Antibody Fv design against a CENP-V/GFA domain protein

The target is a CENP-V/GFA domain-containing protein from Alphaproteobacteria. Its site spans strands carrying I6, N8, R17, R21, L55, E56 and E58, along with nearby loops that include C13, G14, Q15, D60, V81, A105 and D106. All structures and outcomes here are computed from models of the binding interface, and none is measured.

Target sequence: MSRDAIRNAQCSCGQFRLTVRGDPEWVNMCNCYDCQRRSGSAFHIAGFFREEQVLENEGDRTLYRRPTNEGRTLDLEFCPVCGVSLLFRVKLRPGMVAIHAGCFADRDFPAPDKIWFAHRAHPWVVLPPGENMTPPPE

Starting Fv: VH: EVQLQQSGPELVKPGASVKISCKASGYTFTDYRINWVKQSPEKSLEWIGEMIPRIGKATYNQNFKAKATLTVDQSSSTAYMQLKSLTSEDSAVYYCARPLIYNGKPAGLGMEVWGTGTTVTVSS VL: DIQMTQSPASLSASVGATVTITCRTSENVKILVAWYQQRQGKSPQLLVYAADYLADGVPSRFSGSGSGTQYSLKINSLQSEDVARYYCQHLKKRPYTFGGGTQLEIK

Modelled complex:
């Protein structure tokens, strides 16, 4: 029986870290303006894992709850020492944790398979192959 | 070659302090945490604490908070543990240890590299 | 703190035998258990991490298993060089406690 990969994600200073077992259930690339602002990047990429895949979740973190319309509350956790946002949870996806792909620092991390808000991507961004998702109503 | 070279044995009197060094070589010191472990005949192995060298942050086992102080010198790639107010119960071998590298990255899955050990003997 | 109850405290077996050392944890550690071998006068050496992954260079006669609160180290085809003290450790949350150790001898 083959073993699932063990993956390590951490903030820049290393004090806030997660260890997960296996692959994410899916990987989002989001181009919406909120995801651009909160990541400080042209887009945001996160892998969605089931909570049971999380083996270790250690370190100091600050919780930021972003209220959204229609119960799509987003709970972000970031390192209070170095400022890196590591993970978030969405109330509409109970039992899931989304981990920022960049925090794995692993070029073999799975590519995005769900593309959100493609029409808000910078024109110089080449979108990966993946399903273009219909955004929820604003 | 990855190594953790510790300072030599210490014979000290009760009430004194000792500072144990752990010099790292063969890897990027600031990329990995350093753990400290006490080995005694009575309690076997006890985890003392860990240090994140890049930011100088130490986390302690509550049982050692009043006994041990962990520091680092990044420029010399050296971790230190000071033990104070020594008693005979502090007589032990003390190790520093570095966590496992998994797929080229640090992983909190176990201690892969162990220091040479430092024997501390507190005479009565 | 998570307690690690390691058994047996000592073990004697013949060359070629199969032996098993166990650790029970006071709460679920989600496979975050490591096993170490310490030969007399030497530093500990990592044998197994994440319950059943062998560290580099460890002979395949060693294996780990377990989940939840029960973990085991198994040595098949025991060799005379396996005389050592063995320890488990959890890495789930601080403090990262060790089992009490098992002294293995050849009879």
């Amino acid at each position: 029986m083959s073993r699932d990969a063990i993956r390590n994600a951490q903030c820049s200073c290393g004090q806030f870290r997660l260890t997960v077992r296996g692959d994410p259930e899916w990987v989002n690339m989001c181009n919406c303006y909120d995801c651009q602002r909160r990541s400080g990047s042209a887009f945001h990429i996160a892998g969605f894992f089931r909570e049971e895949q999380v083996l270790e979740n250690e370190g100091d973190r600050t919780l930021y709850r972003r209220p959204t319309n229609e119960g799509r509350t987003l709970d972000l956790e970031f390192c209070p020492v170095c400022g890196v946002s590591l993970l978030f949870r969405v109330k509409l996806r109970p039992g899931m944790v989304a981990i920022h792909a960049g925090c794995f620092a692993d070029r073999d991390f799975p590519a995005p398979d769900k593309i959100w808000f493609a029409h808000r991507a910078h024109p110089w961004v080449v979108l990966p192959p993946g399903e273009n998702m219909t955004p929820p109503p604003e | 070659e990855v190594q953790l070279q510790q300072s030599g044995p210490e014979l000290v009197k009760p009430g004194a302090s000792v500072k144990i060094s752990c010099k790292a070589s063969g890897y990027t010191f600031t990329d990995y945490r350093i753990n400290w472990v006490k080995q005694s005949p009575e309690k076997s192995l006890e985890w003392i604490g860990e240090m994140i060298p890049r930011i100088g942050k130490a986390t302690y086992n509550q049982n050692f908070k009043a006994k041990a102080t962990l520091t680092v010198d990044q420029s010399s790639s050296t971790a230190y543990m000071q033990l104070k107010s020594l008693t005979s119960e502090d007589s032990a071998v003390y190790y520093c240890a570095r966590p496992l590298i998994y797929n080229g990255k640090p992983a909190g899955l176990g201690m892969e590299v162990w220091g040479t050990g430092t024997t501390v003997t507190v005479s009565s | 703190d998570i307690q690690m109850t390691q058994s047996p405290a000592s073990l004697s077996a013949s060359v070629g035998a199969t032996v098993t050392i166990t650790c029970r944890t006071s709460e679920n550690v989600k496979i975050l258990v490591a096993w170490y071998q310490q030969r007399q006068g030497k530093s500990p050496q990592l044998l197994v991490y994440a319950a059943d992954y062998l560290a580099d260079g460890v002979p395949s006669r060693f294996s780990g298993s377990g989940s939840g609160t029960q973990y085991s180290l198994k040595i098949n085809s025991l060799q005379s060089e396996d005389v050592a003290r063995y320890y488990c450790q959890h890495l789930k949350k601080r403090p990262y406690t060790f089992g009490g150790g098992t002294q293995l001898e050849i009879k």

Binder residues carry H: for the heavy chain or L: for the light chain, and target residues have no prefix. Numbering is sequential along each chain. Each step modifies the working design, meaning the best so far, and is compared with it.

The first step is H:Y102L + L:Y96M. H:Y102, in CDR-H3, rests against I6 and hydrogen-bonds to its backbone, while L:Y96, in CDR-L3, hydrogen-bonds to R17. The pair yields a looser predicted binder and is dropped. The model cannot place the variant with confidence. Both replacements remove a ring and a hydroxyl, and either loss could be responsible.

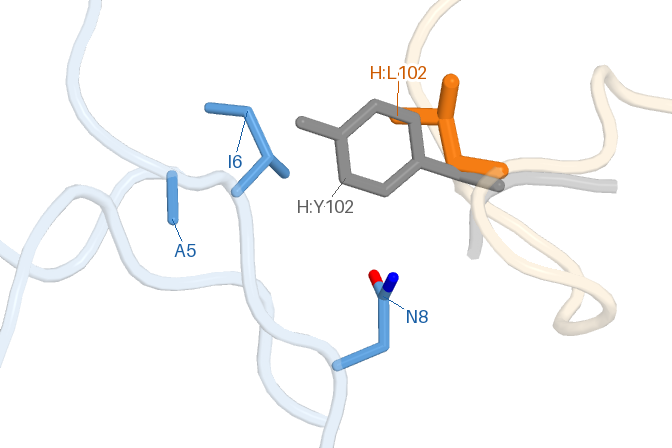
H:Y102L beside A5, I6 and N8, with the old side chain gray, the new one orange and target residues blue. Each close-up shows one of several predicted models, with close polar atoms joined by dashes; some don't hold up in repeat predictions, and the text doesn't count them.

H:A107S changes a CDR-H3 alanine that only grazes N8. Predicted affinity rises, and the variant becomes the working design. The serine lies lightly against N8 and R17. Elsewhere, H:R33 gains a salt bridge to E58 and L:R94 is no longer near the like charge of R17, although H:E50 now sits near the like charge of E58. Since the serine makes no firm contact, the benefit may come from this rearrangement of charges.

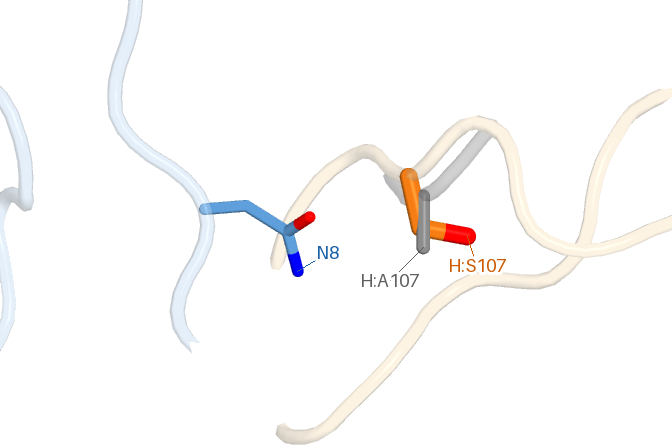
H:A107S beside N8.

L:I31V shortens a CDR-L1 residue that lies against R21 and L55. Modelled affinity is greatly decreased, so the isoleucine stays. No reliable binding arrangement emerges. Valine is only one carbon smaller, which suggests that this patch needs the reach of isoleucine.

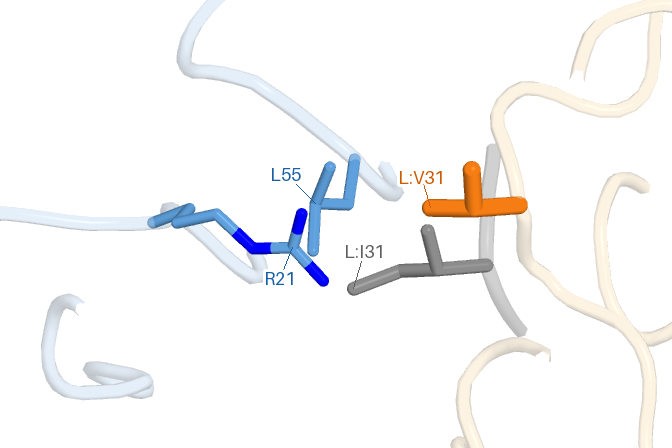
L:I31V with R21 and L55.

H:P106G + L:K92I changes two peripheral residues: the CDR-H3 proline brushes N8 and Q10, and the CDR-L3 lysine brushes L55 and E56. The result is a much looser predicted binder, which is set aside. Its position on the target is uncertain, and such faint contacts do not explain the drop. Glycine may make CDR-H3 too flexible, but the two effects cannot be separated.

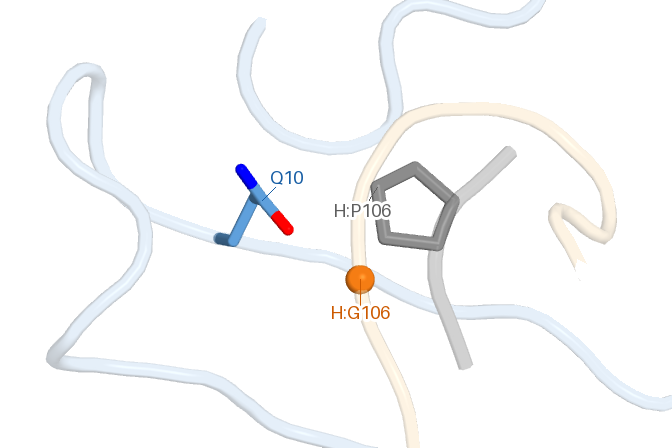
H:P106G next to Q10.

H:S107T adds a methyl group to the serine lying lightly against N8 and R17. Expected affinity falls, and serine is retained. Threonine presses more closely on N8, so closer contact is not necessarily a gain. With serine ahead of both alanine and threonine, the position seems to suit a small, unbranched polar residue.

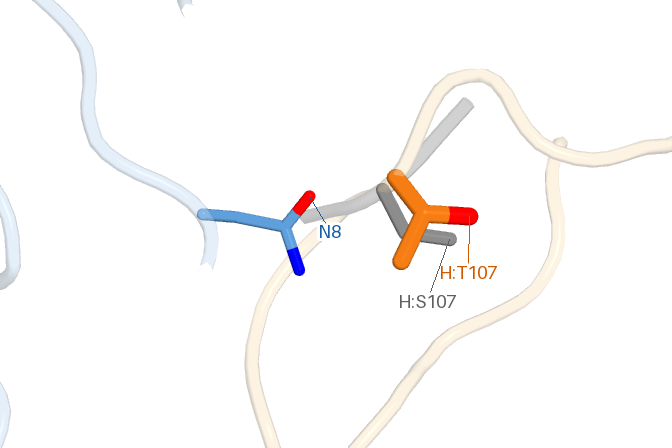
H:S107T beside N8.

H:I55D puts an acid in place of the CDR-H2 isoleucine that covers C13, Q15 and V81. Predicted affinity is sharply decreased, and the replacement is discarded. The model finds no dependable placement. A carboxylate against C13 and V81 would probably give up water without gaining a charged partner.

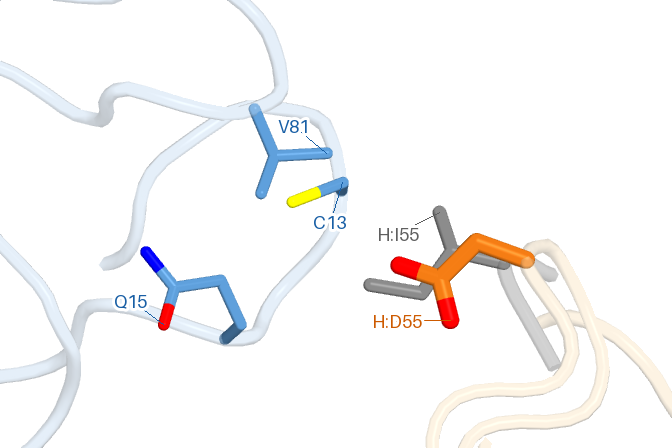
H:I55D, overlaid on the earlier design's pose, with C13, Q15 and V81.

Next is H:G108N + L:Y53R. The CDR-H3 glycine hardly reaches R17. The CDR-L2 tyrosine lies against S2 and I6 and hydrogen-bonds to S2 and the D4 backbone. Together the replacements yield a tighter predicted binder, and both are carried forward. H:N108 rests on R17 and hydrogen-bonds to E56, while L:R53 keeps the D4 and I6 contacts but gives up S2. L:Y96 also recovers its hydrogen bond to R17. A fuller polar network around R17 and E56 is a plausible cause, though neither replacement is tested alone.

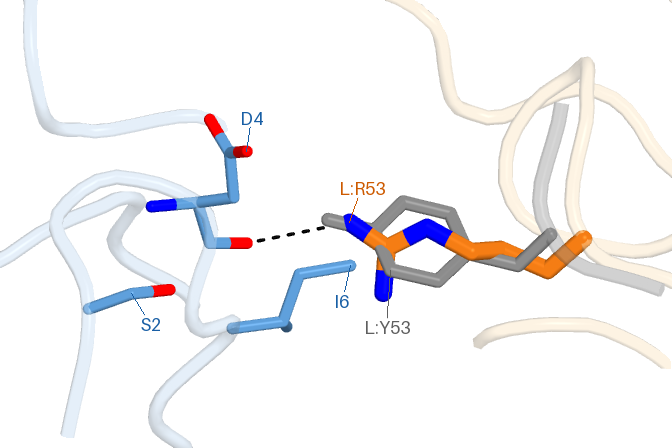
L:Y53R with S2, D4 and I6.

L:K92V + L:R94K falls within CDR-L3, where L:K92 skims L55 and E56 and L:R94 forms a salt bridge with E58. Computed affinity rises, making this the working design. The valine remains peripheral, and L:K94 keeps the salt bridge while also lying against E58. L:K30 loses its hydrogen bond to the V54 backbone. A closer fit at E58 may outweigh that loss, but the valine could also contribute.

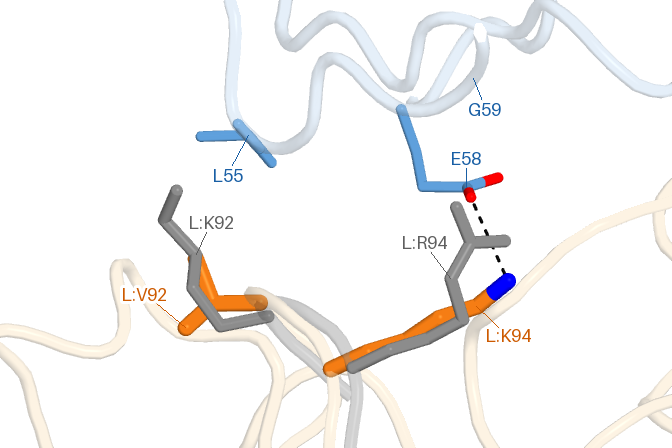
L:R94K + L:K92V near L55, E58 and G59.

H:I55V + L:L91I alters the isoleucine on C13, Q15 and V81 and a CDR-L3 leucine that just reaches E56. Modelled affinity is decreased, and neither replacement is kept. H:V55 holds only C13, L:I91 stays marginal, and H:N108 settles against E56. The lost coverage of Q15 and V81 is a likely cost, consistent with the aspartate result, although L:L91I may share the blame.

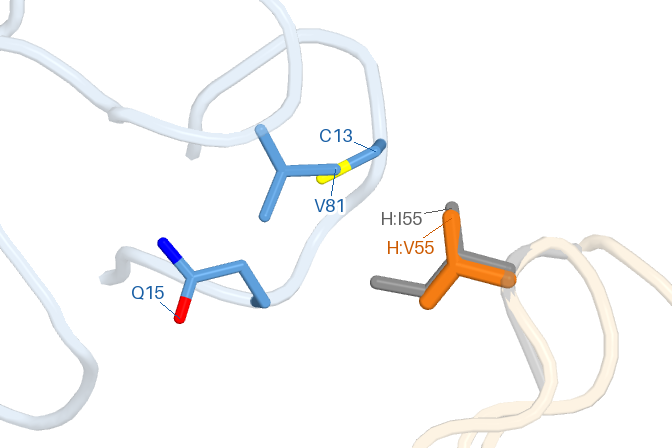
H:I55V with C13, Q15 and V81.

H:L109R replaces a CDR-H3 leucine that sits against I6. It yields a far looser predicted binder, so leucine remains. The complex cannot be modelled confidently. A long, charged side chain is presumably a poor substitute at this hydrophobic contact.

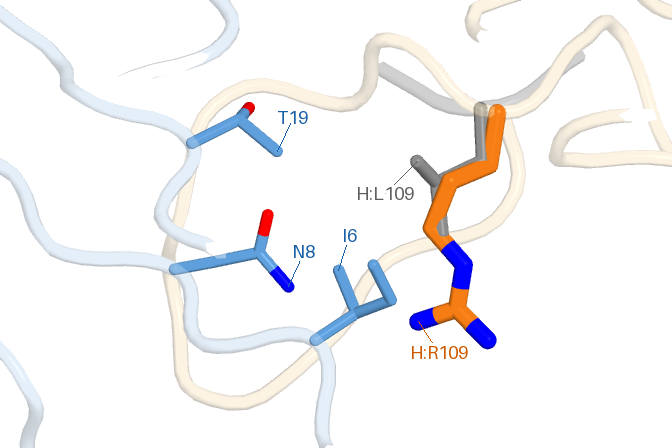
H:L109R, overlaid on the earlier design's pose, with I6, N8 and T19.

In H:R54Q + L:Y96V, the original CDR-H2 arginine hydrogen-bonds to the S12 backbone, and the tyrosine to R17 and E56. Predicted affinity stays about level, and the working design is unchanged. H:Q54 lies against C13, while L:V96 has no lasting target contact. H:N108 moves against E56, L:K94 comes near the like charge of R17, and H:R33 loses its bond to the Q15 backbone. Either the lost hydrogen bonds are worth little or the new packing offsets them.

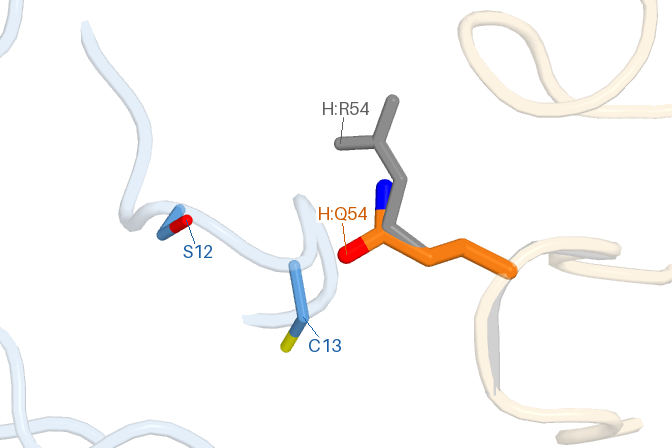
H:R54Q beside S12 and C13.

H:Y102F + H:K105T changes the tyrosine on I6 and the CDR-H3 lysine lying across A105 and D106. Expected affinity is decreased, and the pair is dropped. H:F102 still meets I6 and H:P106 now rests on Q10, but H:T105 reaches only A105. Losing a long, positive side chain near D106 may be the cost, though the missing tyrosine hydroxyl cannot be ruled out.

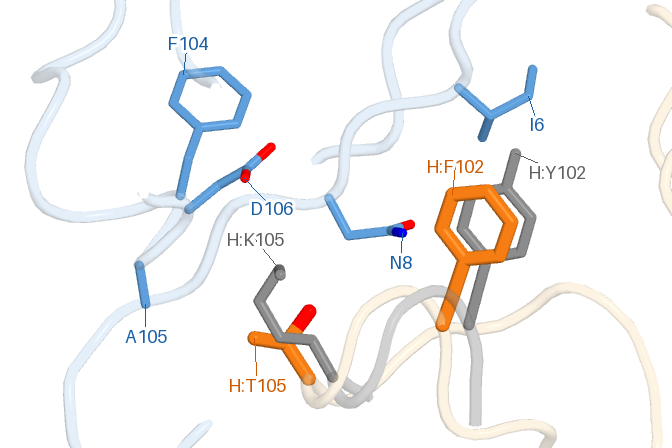
H:K105T + H:Y102F with I6, N8, F104, A105 and D106.

H:R33A + H:I52P replaces a CDR-H1 arginine and a CDR-H2 isoleucine. H:R33 hydrogen-bonds to the G14 and Q15 backbones, lies along R17 despite their like charges, and forms a salt bridge with E58. H:I52 rests on Q15. The variant is a much looser predicted binder and is not kept. The alanine makes no stable contact, and the proline only grazes C13. H:K57 loses its hydrogen bond to Q15 and L:K94 its salt bridge to E58. New contacts, including bonds from H:K105 to D106 and H:S107 to N8, do not compensate. The pair probably dismantles the hold on Q15 and E58.

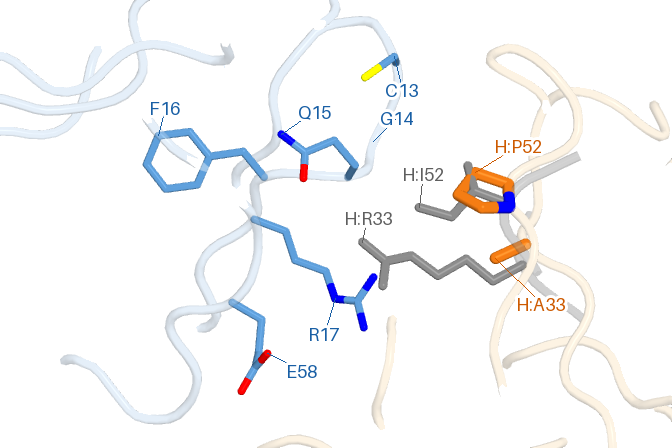
H:R33A + H:I52P with C13, G14, Q15, F16, R17 and E58.

H:N108R + L:L91I changes the asparagine that rests on R17 and bonds to E56, along with the leucine at the edge of E56. Computed affinity falls steeply, and the working design stands. H:R108 forms salt bridges with E56 and E58 but lies against the positive R17, and L:I91 has no consistent contact. H:R33 loses its Q15 backbone bond, L:Y96 its E56 bond, and L:K94 its packing on E58. Repulsion and crowding may outweigh the new salt bridges. However, L:L91I appears only in variants predicted to be weaker and may also be at fault.

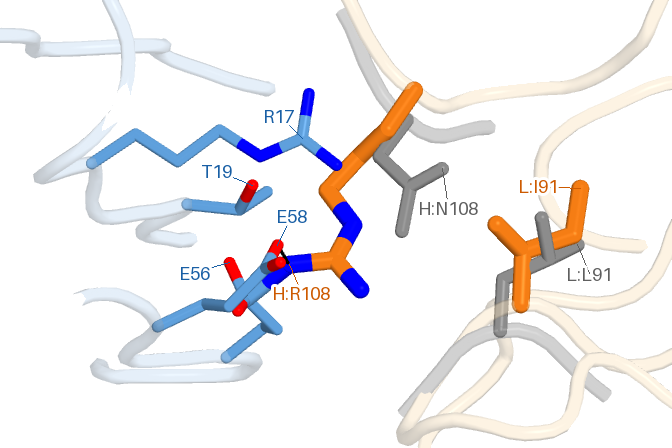
H:N108R + L:L91I with R17, T19, E56 and E58.

The best design overall carries H:A107S + H:G108N + L:Y53R + L:K92V + L:R94K. It is predicted to bind far better than the starting Fv, and its interface is modelled with confidence.

Final Fv: VH: EVQLQQSGPELVKPGASVKISCKASGYTFTDYRINWVKQSPEKSLEWIGEMIPRIGKATYNQNFKAKATLTVDQSSSTAYMQLKSLTSEDSAVYYCARPLIYNGKPSNLGMEVWGTGTTVTVSS VL: DIQMTQSPASLSASVGATVTITCRTSENVKILVAWYQQRQGKSPQLLVYAADRLADGVPSRFSGSGSGTQYSLKINSLQSEDVARYYCQHLVKKPYTFGGGTQLEIK

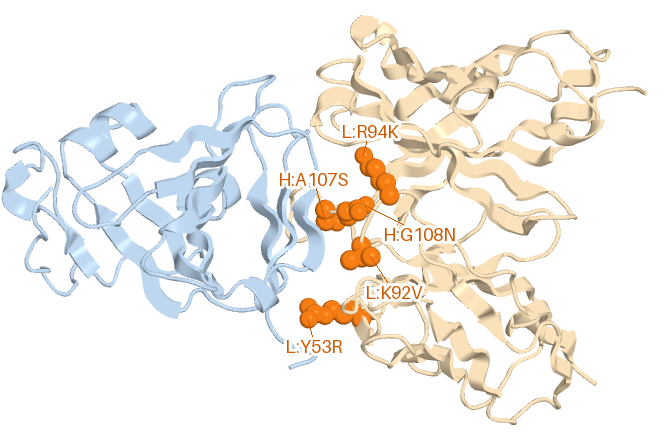
The final complex, with the target pale blue, the binder pale orange and side chains that differ from the start as orange spheres.

The predictions favor full-sized hydrophobic side chains at three patches: L:I31 on R21 and L55, H:I55 on C13, Q15 and V81, and H:L109 on I6. Around R17, E56 and E58 they favor a polar network, with positive H:R33 and L:K94 engaging E58, neutral H:N108 linking R17 and E56, and a small serine at H:107. The favored design also keeps H:I52 on Q15, H:Y102 and L:R53 on I6, H:K105 near D106 and H:P106 in the loop, although the evidence for these, as for H:R33, L:K94 and H:N108, comes from paired replacements. H:R54 and L:Y96 appear more negotiable. The predictions argue against shortening the hydrophobic contacts, putting charge at H:55 or H:109, branching at H:107 and, less certainly, placing another arginine beside R17 even when it gains salt bridges.